# Side-chain changes in a minibinder against glutathione peroxidase

The starting design is a 63-residue minibinder that lays two helices and an extended tail against its target, glutathione peroxidase.

Target sequence: MFPRFACAALAASAVLAAPTEGPDRAPDDPTQVLSFTVNRIDGTPQRLEDYRGKVVMIVNVASKCGYTPQYADLQAVYEKYKDRGFVVLGFPANNFRNQEPGSNYEIAEFCTKEYGVTFPMFEKISVMGEDQHPLYKKLTGAPEPIGGPVRWNFQKYLVDRTGRVVGMIPTQVKPTDEAVEARIESLLAADPG

Starting design: MEKVIKRIKEKAKSPKAVKGFLNFIEDIKDEELAEEILDDMLEEQKNSGTEYDEDGKPIITFN

Predicted complex (target, then binder):
């Protein structure tokens, strides 16, 4: 007996474009700073979006600076707050008096050996000039008073749980400063949005 | 350390910055380290530098 021909082919006319309730995409929000991928210091690509939901301290670092001992203070705040959703992101930069001349390997060995750094370290980038990395173009382009050029090594930015840059901490201020830790605590208590 | 203090008084951009620089180096006994830090502070100053309050404490920016 022959198989039946009748397959009720539902003629799919043009698919109705259902209204899309996709995420509201703000056009070029000048405070959103996590929309980049940067290589870890070992060469592994890292999406900074993976840190969304955490409070983030972004810092440009150097191995041969009078402020290099601040690696210890950065490690201390990282250890204190990491289990509550805080992270430090270290970006070696050679823009200031050639104080970071080493290779990524040499930098990683230095910060681990001399300061016991366990927070994420990234490949060496430029924080100013024509070869400024897009992350730092975004940070320095933020609205005043956070925006403006990176002034020296160990300048720090605080990013809230929603990826917005909300603070700039100058070189001379340690990350362990009472006001800085109070702000970290405040940001940690906030709803990630 | 008299040399470092003299440089601070001559080169810092304002009376508040003089106080801030002096506060930062006051416990440093090693003159070479103090000179290195001062060199870095003076170069930072060329890039606008850290602002200080009346007590010589650095001003931090939060939104």

All structures and outcomes here are computed, and none comes from a measurement.

On the binder's third helix, Asp40, Glu43 and Glu44 gather around target Trp152, while Phe24 on its second helix rests against target Tyr67 and Gln172. The binder's tail runs alongside a target strand, making backbone hydrogen bonds with Val166 and Met168 in that strand. Each variant mutates the baseline, meaning the best binder so far.

1. D40V replaces an aspartate that forms a salt bridge with target Arg97, hydrogen bonds to target Gln99 and the Gly66 backbone, and touches target Tyr67 and Trp152. The mutation is predicted to make the design bind worse. No reliable pose emerges, probably because valine can supply neither the charge nor the hydrogen bonds.

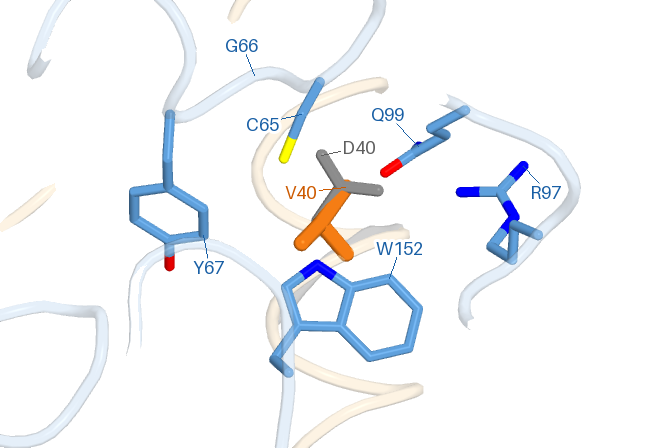
D40V laid onto the earlier pose, with the old side chain gray, the new one orange, and target residues including Arg97 and Gln99 blue. Each close-up shows one of several predicted models, with close polar atoms joined by dashes; the text counts only contacts that most of the models share.

2. M41R changes a methionine that only grazes target Tyr67 and Gln172. For binding, the predicted effect is harmful. Arginine hydrogen bonds to both residues, but binder Glu44 loses its bond to target Gln172, and binder Asn47 loses its hold on target Arg151. The new bonds seem not to repay those lost.

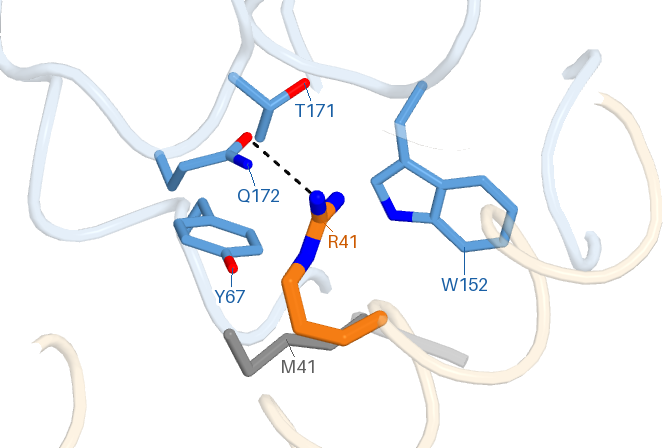
M41R beside target Tyr67, Trp152 and Gln172.

3. E43L and Y52R alter a glutamate lying against target Arg97 and Trp152 and a tyrosine just reaching target Gln172. This variant underperforms the baseline in modelled binding. Leucine keeps both neighbours, and the new arginine bonds to Gln172 while binder Thr50 stops doing so. Removing a negative charge beside Arg97 may be costly, although the two effects cannot be separated.

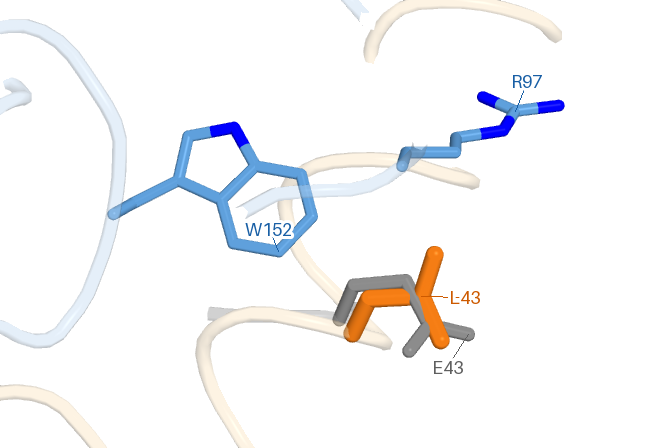
E43L beside target Arg97 and Trp152.

4. F24R replaces the ring resting on target Tyr67 and Gln172 with a charged, flexible chain. It makes predicted binding worse. Arginine only skims these residues and target Gly66, which suggests that the patch prefers a broad aromatic surface.

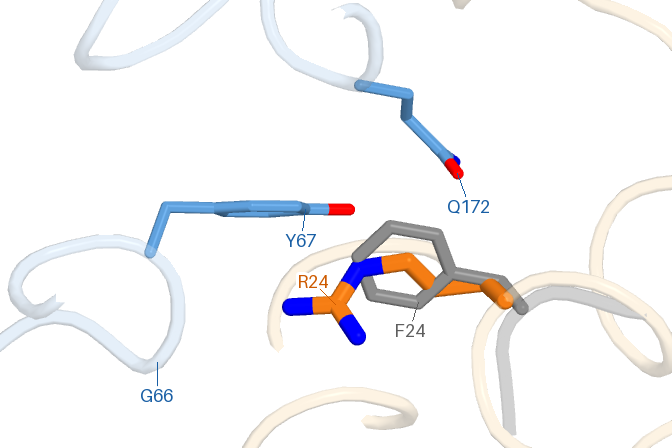
F24R with target Gly66, Tyr67 and Gln172.

5. T61Y enlarges a tail residue that touches target Pro145 and Ile146 and pairs with the backbone of target Met168. The mutation is predicted to benefit binding and is carried forward. Tyrosine keeps the backbone bond and the Pro145 contact, and lies against Met168 in place of Ile146, plausibly covering more nonpolar surface. Binder Tyr52 also gains a hydrogen bond to target Gln172, but that bond appears in variants 2 and 4 as well, so it is a less persuasive explanation.

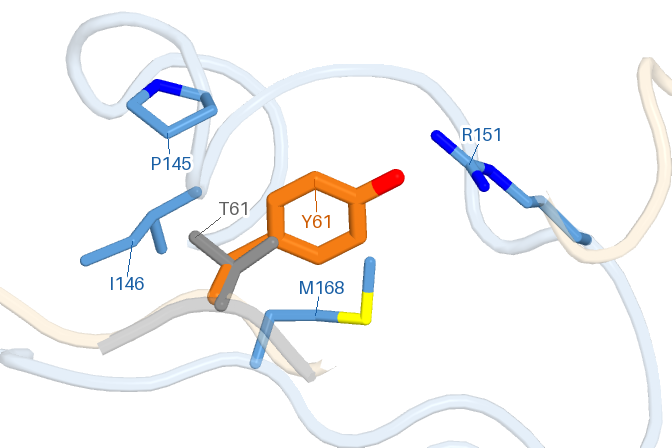
T61Y among target Pro145, Ile146 and Met168.

6. I60H changes an isoleucine seated against target Ile169 and Val173. The variant falls far below the baseline in predicted binding. Histidine leaves both partners for target Ala179, while binder Phe62 picks up target Val180. A polar ring is probably a poor match for this aliphatic patch.

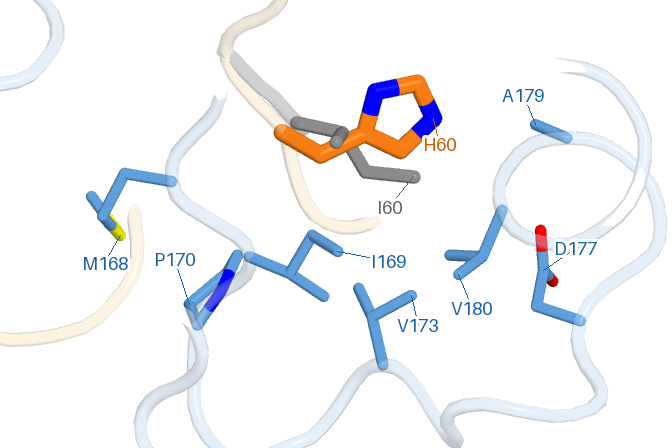
I60H near target Ile169, Val173 and Ala179.

7. S48A and G49P alter the end of the third helix, where serine has no lasting target contact and the glycine backbone hydrogen bonds to target Arg151. Together they are expected to make the design bind worse. Alanine meets Arg151, but proline hardly does, and both the backbone bond and binder Tyr52's bond to target Gln172 disappear. Proline may restrict the turn, though neither mutation is tested alone.

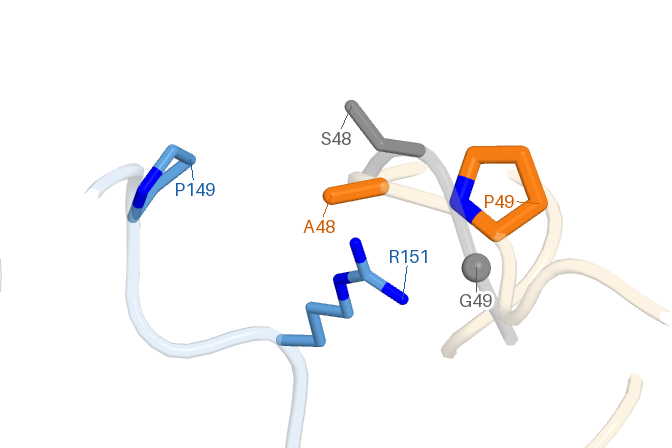
S48A and G49P beside target Pro149 and Arg151.

8. N63A shortens the binder's terminal residue, which touches target Ile146 and Val166 and bonds through its backbone to target Val166 and Arg183. For predicted binding the mutation is essentially inconsequential, and the baseline keeps asparagine. Alanine preserves all these contacts, so the side-chain amide appears dispensable.

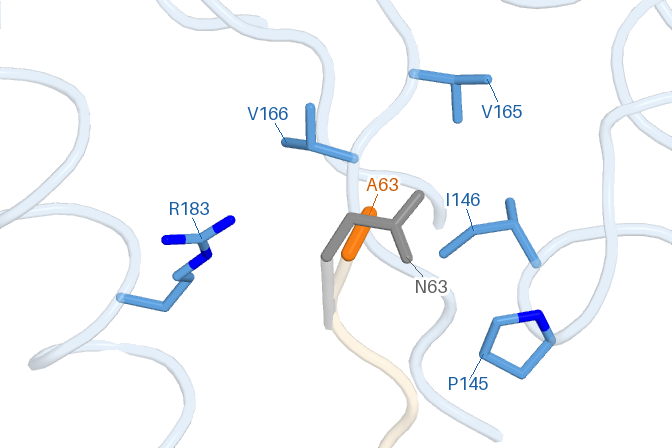
N63A with target Ile146, Val166 and Arg183.

9. E44M removes the charge from a residue lying against target Arg151 and Trp152. The binder carrying it underperforms the baseline in computed binding. Methionine keeps Trp152 and reaches target Tyr67, Thr171 and Gln172, but leaves Arg151. An acid near that arginine may be worth more than the wider packing.

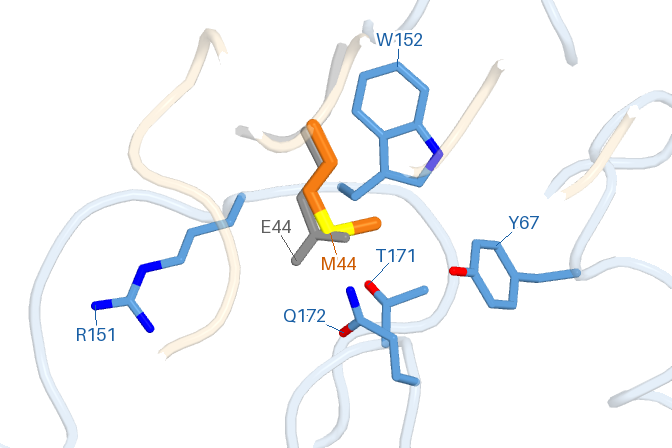
E44M among target Tyr67, Arg151, Trp152 and Gln172.

10. Y52F removes the hydroxyl from a tyrosine that hydrogen bonds to target Gln172, and I59W enlarges a residue that brushes target Pro170. The pair makes modelled binding worse. Phenylalanine still touches Gln172 without the bond, while tryptophan and nearby tail residues engage the target's N-terminal stretch from Pro3 to Ala6. Contacts with a possibly mobile chain end may offer little, but either mutation could be responsible.

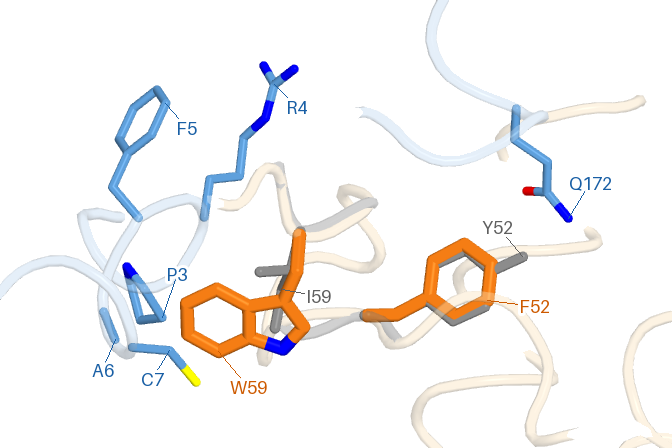
I59W and Y52F, with the old binder laid onto the new pose, near target Pro3 to Cys7 and Gln172.

11. E44Q and F62V change the glutamate beside target Arg151 and Trp152 and the phenylalanine against target Ile169 and Arg183. Their predicted effect on binding is very harmful. Glutamine retains its neighbours and bonds to target Gln172, whereas valine keeps only Arg183. Binder Asn47 and Tyr52 also lose hydrogen bonds. Lost charge and reduced tail packing may both contribute.

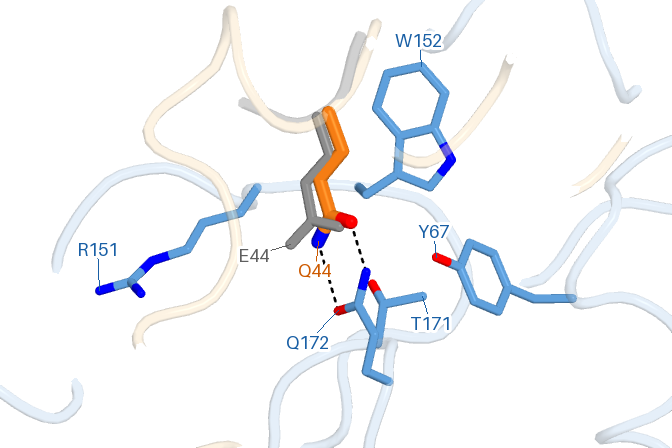
E44Q with target Arg151, Trp152 and Gln172.

12. E36Y and D40Y replace two acids, the first touching target Gly66 and the second holding the polar network around target Arg97 and Gln99. This variant greatly underperforms the baseline in predicted binding and cannot be placed on the target with confidence. Given variant 1, losing the aspartate is a likely cause, and the bulky rings may add crowding.

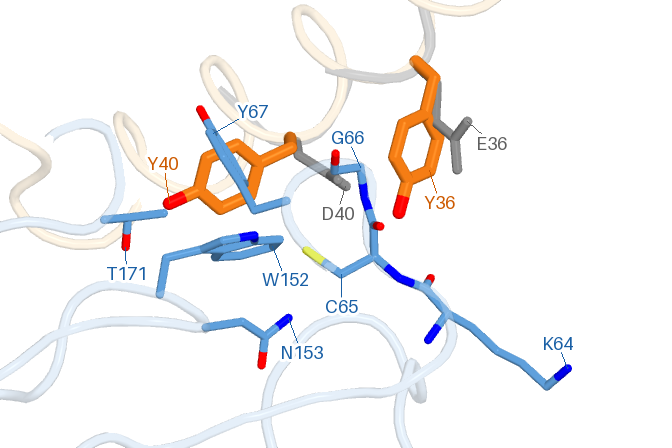
D40Y and E36Y laid onto the earlier pose, near target Gly66, Tyr67 and Trp152.

13. E44M and Y61T replace the glutamate beside target Arg151 and Trp152 and the tyrosine on target Pro145 and Met168. They are predicted to make the design bind far worse. Methionine sits as in variant 9, and threonine trades packing against Met168 for target Ile146. Because E44M alone costs less, the comparison supports the value of binder Tyr61.

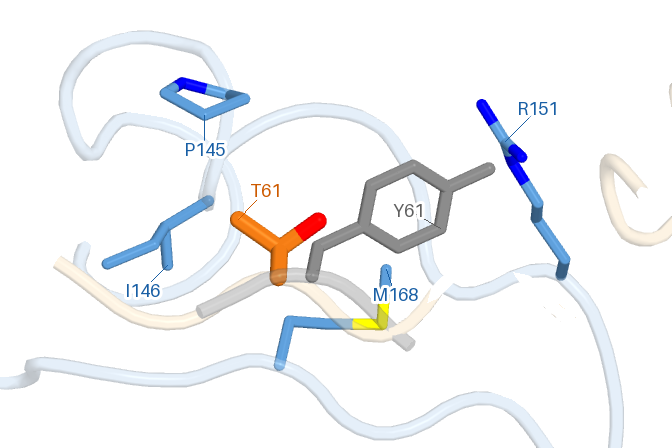
Y61T among target Pro145, Ile146 and Met168.

14. F24Y adds a hydroxyl to the ring on target Tyr67 and Gln172, while D27K reverses a charge that has no persistent target contact. The computed effect on binding is beneficial, and both mutations enter the baseline. Tyrosine keeps the same partners and lysine finds no steady one, so the contacts neither explain the gain nor assign it to one mutation.

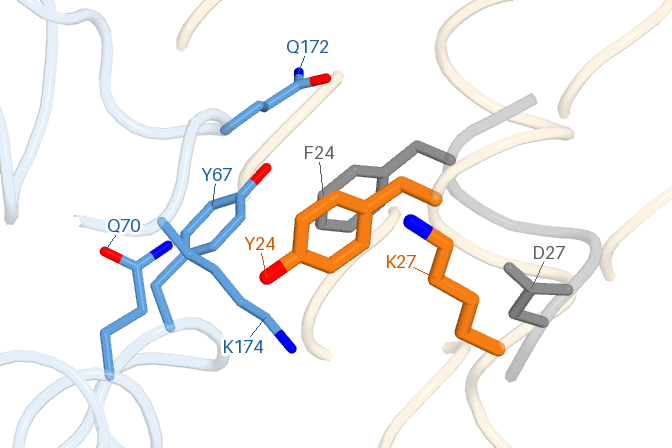
F24Y and D27K with target Tyr67, Gln70, Gln172 and Lys174.

15. I37V trims a side chain that rests on target Gly66 and Tyr67. The variant outperforms the baseline in predicted binding and replaces it. Valine keeps both contacts, binder Pro58 gains target Gln172, and binder Gly49 loses its bond to target Arg151. The smaller residue may let the helix settle more comfortably, although the contacts give no clear cause.

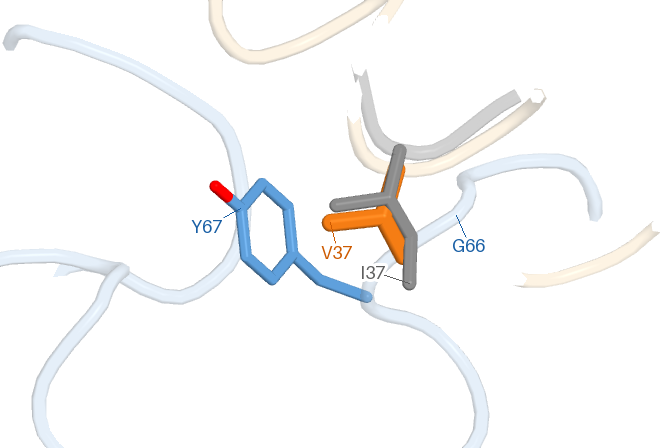
I37V against target Gly66 and Tyr67.

16. D40G and Y52R replace the aspartate bonded to target Gly66, Arg97 and Gln99 and the tyrosine that lies against and bonds to target Gln172. They make predicted binding worse. Glycine retains only a faint contact with target Trp152, and arginine keeps the Gln172 bond without the packing. The lost aspartate network probably outweighs a new salt bridge from binder Lys57 to target Asp177, though Y52R may share the cost.

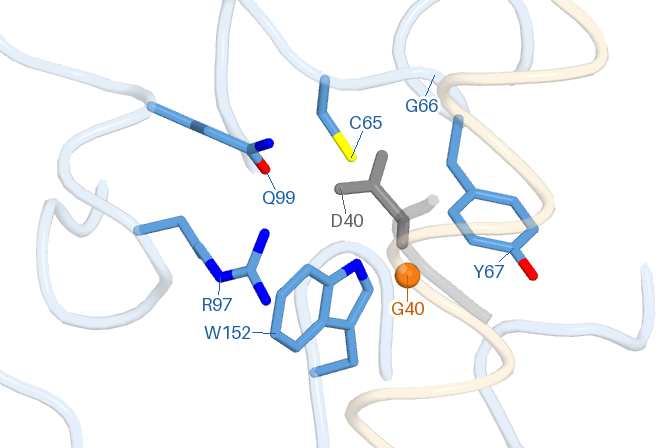
D40G among target Gly66, Arg97, Gln99 and Trp152.

17. D39N neutralizes an aspartate that scarcely reaches target Arg97. For binding, the mutation is predicted to be of little consequence, and the baseline stands. Asparagine makes no lasting target contact, suggesting that this position, unlike binder Asp40 next to it, is peripheral.

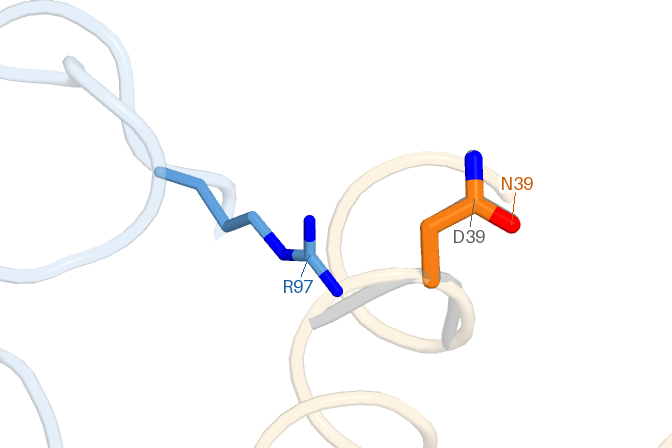
D39N near target Arg97.

The best design overall is variant 15, which carries F24Y, D27K, I37V and T61Y. It is predicted to bind far better than the starting design, and its interface is modelled with confidence. In this final model, binder Tyr24 also touches target Lys174 and hydrogen bonds to target Gln70, a possible role for its hydroxyl.

Final design: MEKVIKRIKEKAKSPKAVKGFLNYIEKIKDEELAEEVLDDMLEEQKNSGTEYDEDGKPIIYFN

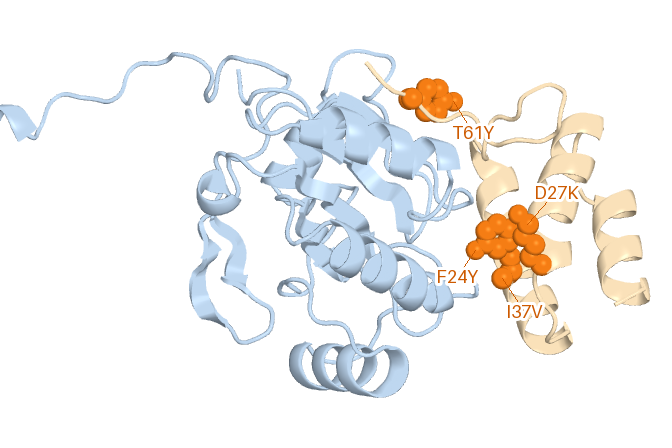
The final complex, with the target pale blue, the binder pale orange, and side chains that differ from the start as orange spheres.

On the binder's helices, the predictions favor aspartate at position 40, where a short acid can engage target Arg97, Gln99 and the Gly66 backbone together. They also favor keeping glutamate at 44, beside target Arg151 and Trp152, and less certainly at 43. Around target Tyr67, they prefer a compact valine at binder position 37 and an aromatic ring at 24, with tyrosine tested only alongside lysine at 27.

Along the binder's tail, the predictions favor backbone pairing with the target strand, an aliphatic residue at 60 against target Ile169 and Val173, and tyrosine at 61 against target Pro145 and Met168. Binder Tyr52 and Phe62 seem worth keeping, although that evidence comes from paired mutations, while positions 39 and 63 tolerate the changes tried. The predictions argue against removing the binder's Asp40, placing histidine at 60 or arginine at 24 or 41, and possibly putting proline at 49. Added contacts alone are a poor guide, since several variants gain them and still lose predicted affinity.